Client: The surface this nanobody covers is a patch of strands, loops and a little helix, with hydrophobic side chains among charged ones. It belongs to a DUF1801 domain-containing protein.

The target sequence is: MADSAALEAGVNRLLEEHPPGLQAIERALRATIQAAFPSAIEQVDFGNKLIAFGHSMKIRGLLFAIIAHKEHVNLQLADGADLADPTGLIEGTGKRIRHVKIRSVEAASSPGVVALILAQLAARPAA

The starting nanobody is: QVQLQESGGGLVQPGGSLRLSCAASGRTSGTAASGWFRQAPGKGREFVASIIWSWGSTDYTDSVKGRFTISRDNAKNTMYLQMNNLKPEDTATYYCARSTSILAGRDLDEYDHWGQGTQVTVSS

Modelled complex:
Amino acid sequence: MADSAALEAGVNRLLEEHPPGLQAIERALRATIQAAFPSAIEQVDFGNKLIAFGHSMKIRGLLFAIIAHKEHVNLQLADGADLADPTGLIEGTGKRIRHVKIRSVEAASSPGVVALILAQLAARPAA
Amino acid sequence: QVQLQESGGGLVQPGGSLRLSCAASGRTSGTAASGWFRQAPGKGREFVASIIWSWGSTDYTDSVKGRFTISRDNAKNTMYLQMNNLKPEDTATYYCARSTSILAGRDLDEYDHWGQGTQVTVSS
């Protein structure tokens, strides 16, 4: 269980290494996840440069990750291959794990992204 | 490119112990989850144990809980599987694997890199 101040410091340390445009997208996406998933347990992974979200930090409890790339931010979805995606946002080739590429602050809070976050939560509820 | 090398397999009597090692070399950044899988003759590859590299959370298949312990040593880029109270049904080729996805879980097709395997034989 991470202290809230320690979590925020870790998030800031990770994100401040990124260009301002990507940092803004990452912060907006984090806020979108927090609003839809207020009970989320969050952990920064400095080695892999990501923020993980889940019902717990156990492998099977993890649902989302935020990962910056050179020109966009990925929202990873644990069961993305199985989620309804009426607006066609989901990309990737894995059998289960998929992602959404997010290229703007506006996109990070779009109804389509919110819908996918809610769908992932419904697909894997708390134990 | 990461390369994985298992060691520590062998022949052991029932009730015995073995410690498997999985040393990683080459480009090792980006390892989010690591795991052990096994394949008995005539069967598919099955999940044994996994660990989230950064914070050490573990998962085990039911048949090995309480007998096997997965661990890792960040300084040596090495993952271990301590196998105690071994049974004939543990006989298999054991593979280590790693994934760049924190979400890989027990799904073998979500693991990107694999070792060559090391044989564990439990026989009287």

How do they meet?

Consultant: The structures are computed, and each mutation's effect is deduced from a predicted interface rather than measured. Numbering runs sequentially along each chain, not by an antibody scheme. The binder's CDR1 reaches target N48, while CDR2 lies against Q43, D45 and the stretch from M57 to L62. CDR3 covers target L62, L63, Q76 and A78, along with the loop from K95 to I97. Each trial is compared with the parent sequence, meaning the best design so far.

Client: The first trial is W55F, in CDR2. What happens?

Consultant: It is computed to be unfavorable. Tryptophan rests against target Q43, D45, M57 and L62 and hydrogen-bonds to the M57 backbone. Phenylalanine, smaller and without a ring NH, loses that bond and the L62 contact, which probably explains the cost. Binder T31 also loses its backbone bond to target N48.

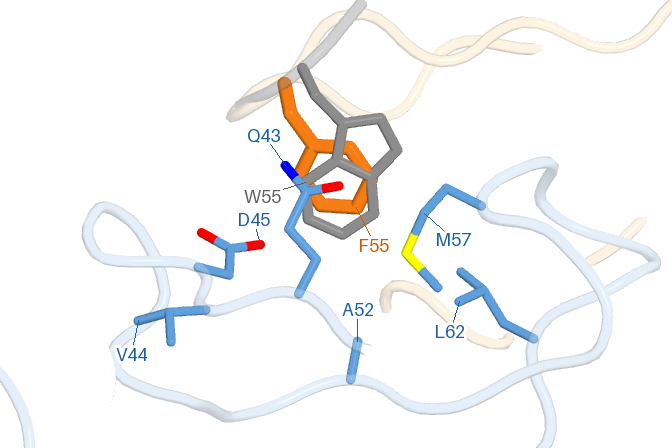
W55F with target Q43, V44, D45, A52, M57 and L62, showing the old side chain in gray, the new in orange and target residues in blue. These views use one predicted model apiece and draw its polar contacts as dashes; only those that persist from model to model count as bonds in the text.

Client: What about S50D, also in CDR2?

Consultant: This variant is expected to be a stronger binder and becomes the parent sequence. Serine only grazes target I59, whereas aspartate sits against it, and binder D59 gains contact with target K58. The added negative charge may also suit this basic stretch, though D50 forms no salt bridge itself.

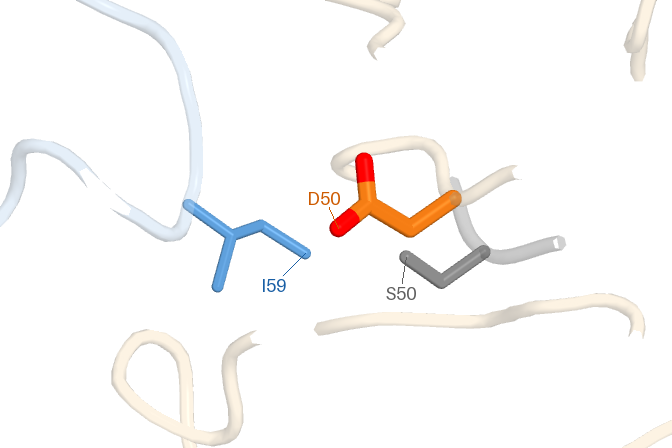
S50D beside target I59.

Client: And I52L, in the same loop?

Consultant: The mutation is computed to be unfavorable. Either isomer touches target K58 and I59, but with leucine, binder D59 loses its packing against target K58, as does binder D107 against R96. Moving the side chain's branch point may disturb how the loops settle.

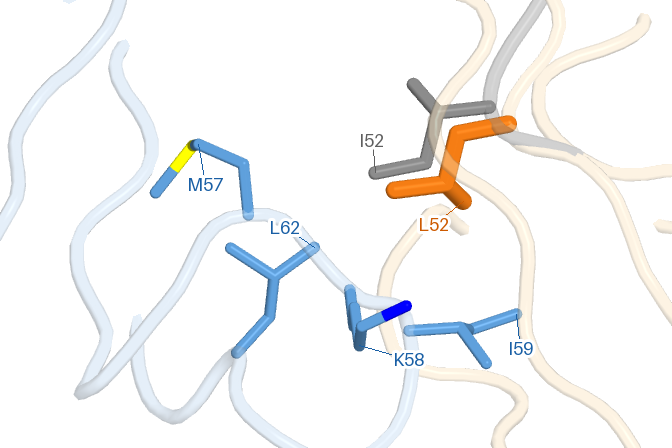
I52L with target M57, K58, I59 and L62.

Client: How does D59K, in CDR2, fare?

Consultant: It is expected to be a far weaker binder. Aspartate lies against target K58 and R60 and forms salt bridges with both. With lysine, the binder cannot be placed reliably, so its contacts are unknown. Repulsion between positive charges is a likely cause.

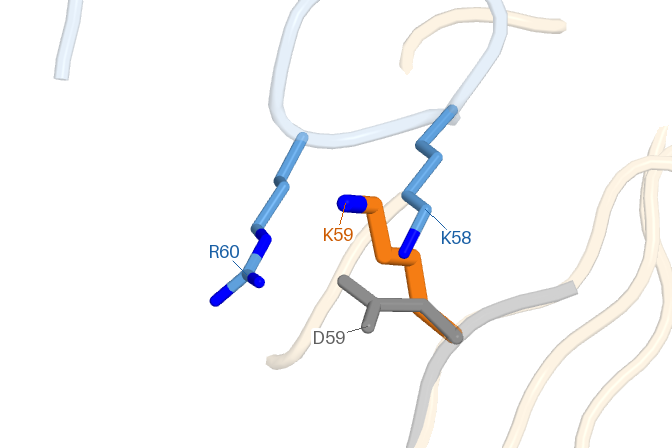
D59K laid onto the parent sequence's pose, with target K58 and R60.

Client: What does D109G do in CDR3?

Consultant: It is computed to be about neutral, so the parent sequence stays. Glycine gives up aspartate's packing and salt bridge with target K95, while binder E110 gains a hydrogen bond to the K95 backbone. Either the bridge contributes little or the new bond offsets its loss.

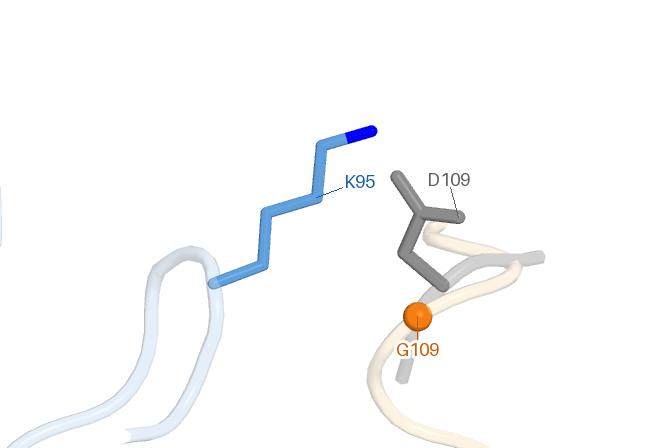
D109G beside target K95.

Client: And A104W, also in CDR3?

Consultant: That is computed to be strongly unfavorable. Alanine makes a backbone hydrogen bond to target R96; tryptophan instead leans on target I97. Binder T31 loses its bond to target N48, and binder D59 and D107 lose packing against R60 and R96, respectively. Such scattered losses suggest that the bulky ring shifts the whole binder.

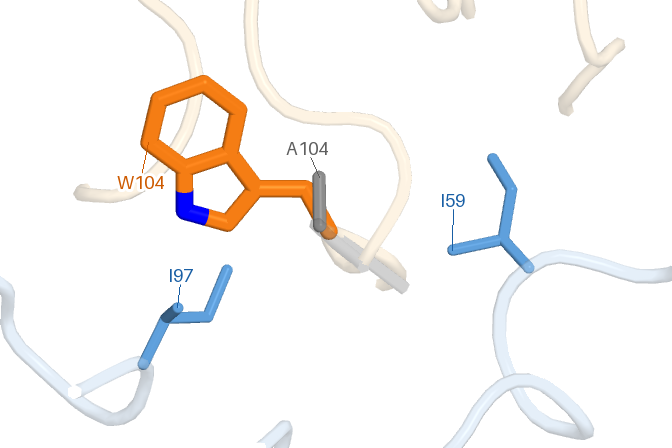
A104W with target I59 and I97.

Client: Back in CDR2, what comes of D59S?

Consultant: A weaker binder is expected. Serine keeps no consistent contact with the target, so the salt bridges to K58 and R60 disappear. Binder E110 gains a bond to the target K95 backbone, apparently too little to compensate.

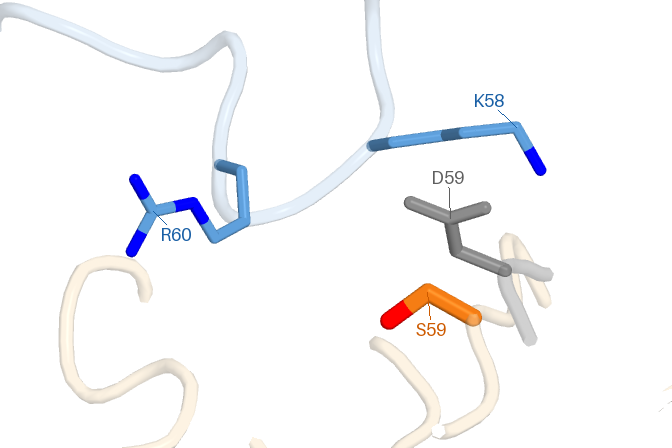
D59S with target K58 and R60.

Client: What about D59Y?

Consultant: This one is expected to be a much weaker binder. Tyrosine still touches target R60, but loses K58 and both salt bridges. Target R96 also loses its hydrogen bond with binder A104 and its packing and salt bridge with binder D107, so the disturbance seems to reach CDR3.

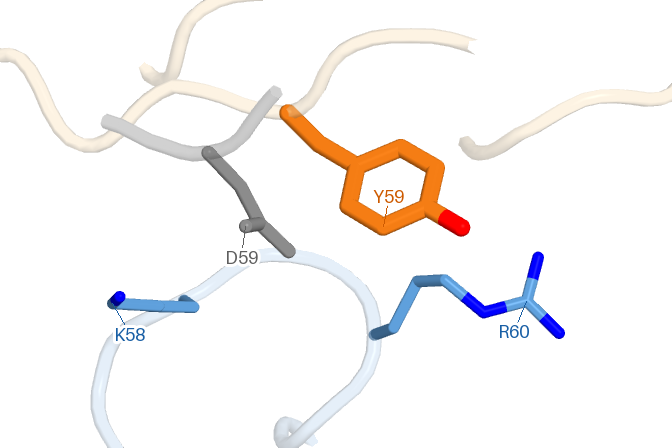
D59Y with target K58 and R60.

Client: And D59V?

Consultant: Valine is computed to be highly unfavorable. It cannot pair with target K58 or R60 as aspartate does, and finds no lasting contact instead. All these replacements remove the negative charge, which is probably their shared problem. The contacts do not explain why serine costs less.

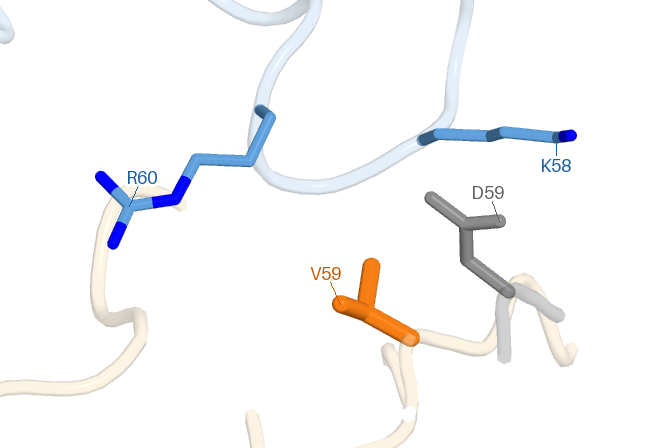
D59V with target K58 and R60.

Client: How does G105N, in CDR3, turn out?

Consultant: It is computed to be favorable and joins S50D in the parent sequence. Glycine only brushes target I59, while asparagine reaches R60 in the same helical segment. A neutral polar side chain plausibly adds contact with the arginine without repelling it.

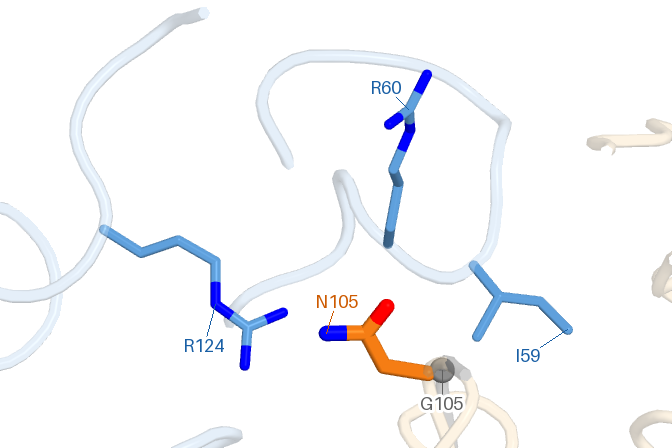
G105N with target I59, R60 and R124.

Client: What happens with A32P, in CDR1?

Consultant: The result is expected to be a stronger binder, and the mutation is carried forward. Alanine scarcely reaches target N48, whereas proline rests against it, and binder G30 gains a backbone bond to N48. Binder I102 and L103 add contacts with target A52 and L77, respectively, although binder S54 loses its hydrogen bond to D45. Proline's rigid ring may hold CDR1 in a shape that fits.

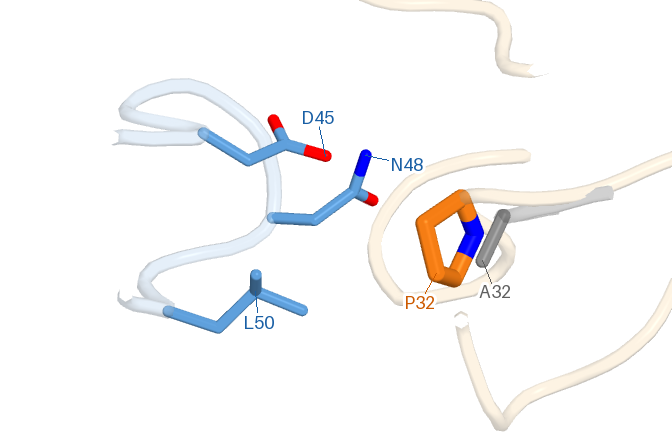
A32P with target D45, N48 and L50.

Client: And S57T, in CDR2?

Consultant: Predicted binding is essentially unchanged, and serine stays. Threonine keeps the packing and backbone hydrogen bond with target M57 but loses contact with K58. Binder W55 moves its hydrogen bond from the backbone of target M57 to that of V44, and binder S54 trades packing for a hydrogen bond with D45. These exchanges appear to cancel.

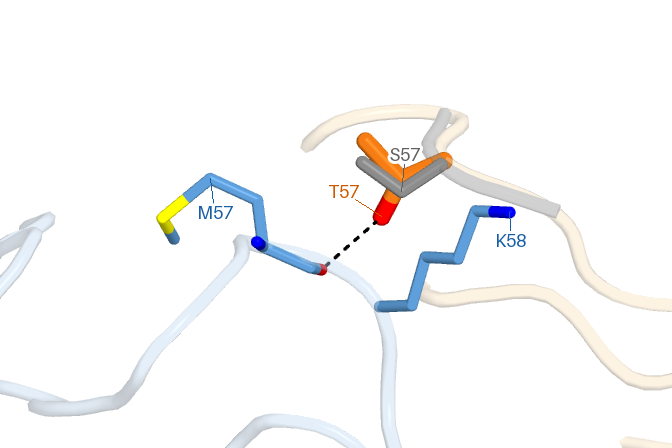
S57T with target M57 and K58.

Client: What does I52N do in that loop?

Consultant: It is computed to be unfavorable. Asparagine retains target I59 but loses K58, and binder A33 and I102 lose contact with target I59 and A52, respectively. Hydrogen bonds from binder S54 and W55 rearrange as in the previous trial. Together with I52L, this suggests that both isoleucine's shape and its hydrophobicity matter.

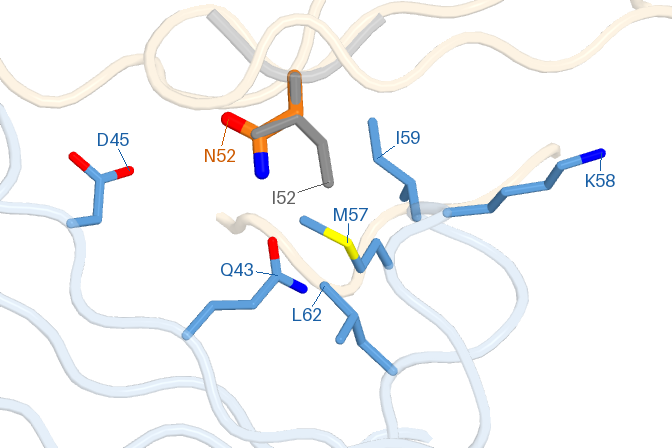
I52N with target Q43, D45, M57, K58, I59 and L62.

Client: How about D109S, in CDR3?

Consultant: The computed effect is roughly neutral, and the mutation is not kept. In this parent sequence, aspartate touches target K95 without a salt bridge, and serine does likewise. As with glycine, the charge here seems dispensable.

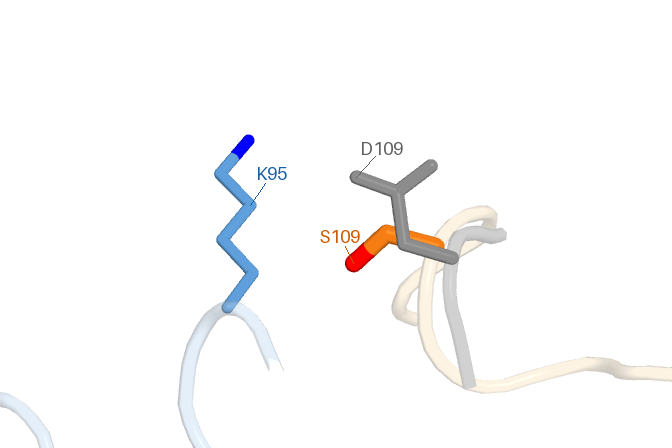
D109S beside target K95.

Client: What comes of P32S, in CDR1?

Consultant: It is expected to be a weaker binder. Serine replaces proline's packing against target N48 with a hydrogen bond, and binder S54 makes the same exchange at target D45. However, binder G30 loses its bond to N48, and binder I102 leaves target A52. Both contacts arrived with proline, which supports the idea that its ring organizes the loop.

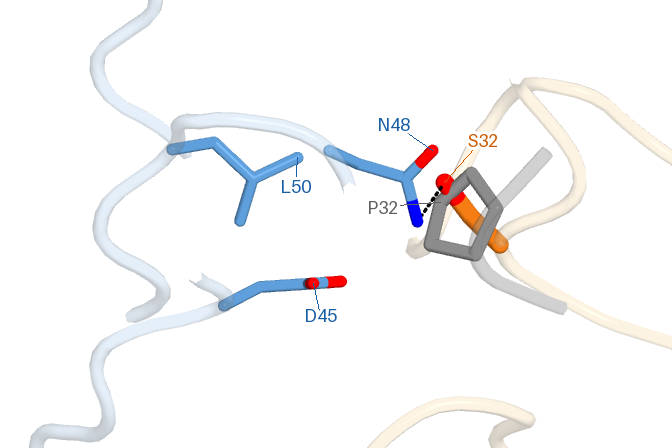
P32S with target D45, N48 and L50.

Client: And S29F, also in CDR1?

Consultant: The change is computed to be unfavorable. Serine has only a glancing contact with target N48, and phenylalanine finds no stable partner. Binder G30 and T31 both lose their backbone bonds to N48, and binder S54 trades packing for a hydrogen bond at target D45. The large ring may pull CDR1 out of position.

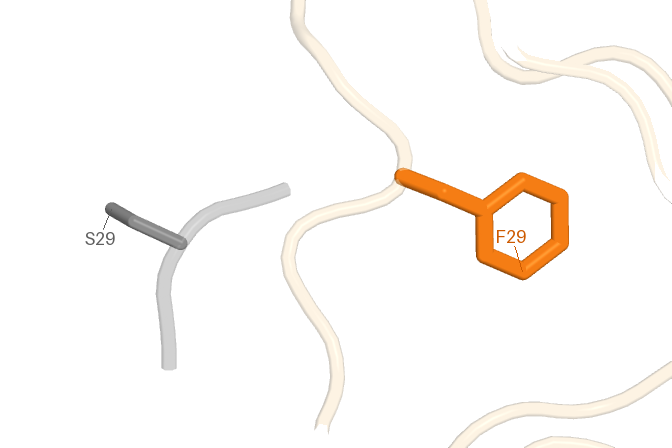
S29F with the old binder laid onto the new pose and no target residue close enough to be drawn.

Client: Which design is best overall?

Consultant: The one carrying S50D, G105N and A32P. It is expected to be a far stronger binder than the start, and its interface is predicted with confidence.

Its sequence is: QVQLQESGGGLVQPGGSLRLSCAASGRTSGTPASGWFRQAPGKGREFVADIIWSWGSTDYTDSVKGRFTISRDNAKNTMYLQMNNLKPEDTATYYCARSTSILANRDLDEYDHWGQGTQVTVSS

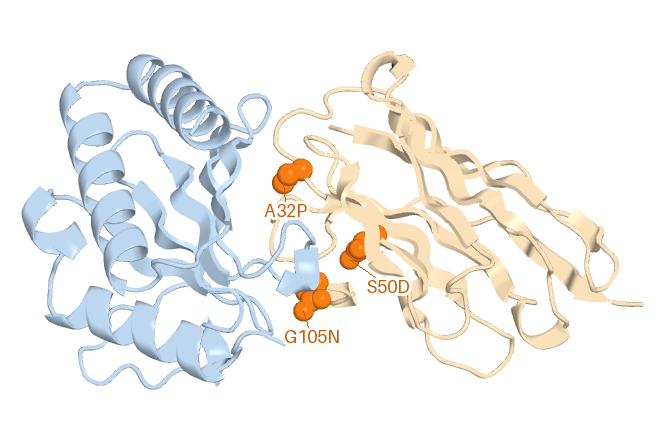
The whole final complex, with the target pale blue, the binder pale orange and the side chains changed by A32P, S50D and G105N as orange spheres.

Client: So what does this target want from a binder?

Consultant: Around target K58, I59 and R60, the predictions favor aspartate at binder position 59 for salt bridges, isoleucine at 52 for hydrophobic fit, and D50 and N105 for added contact. They favor tryptophan at 55, offering a broad ring and a hydrogen bond donor, and proline at 32, with the neighboring backbone bonded to target N48. Binder I102 and L103 cover the hydrophobic patch around target L62, and binder D107 pairs with R96, though no trial tests these directly.

The predictions argue against removing or reversing the charge at binder position 59, reshaping the side chain at 52, or placing a large aromatic at 104 or 29. Positions 57 and 109 tolerate the small residues tried, without a computed gain.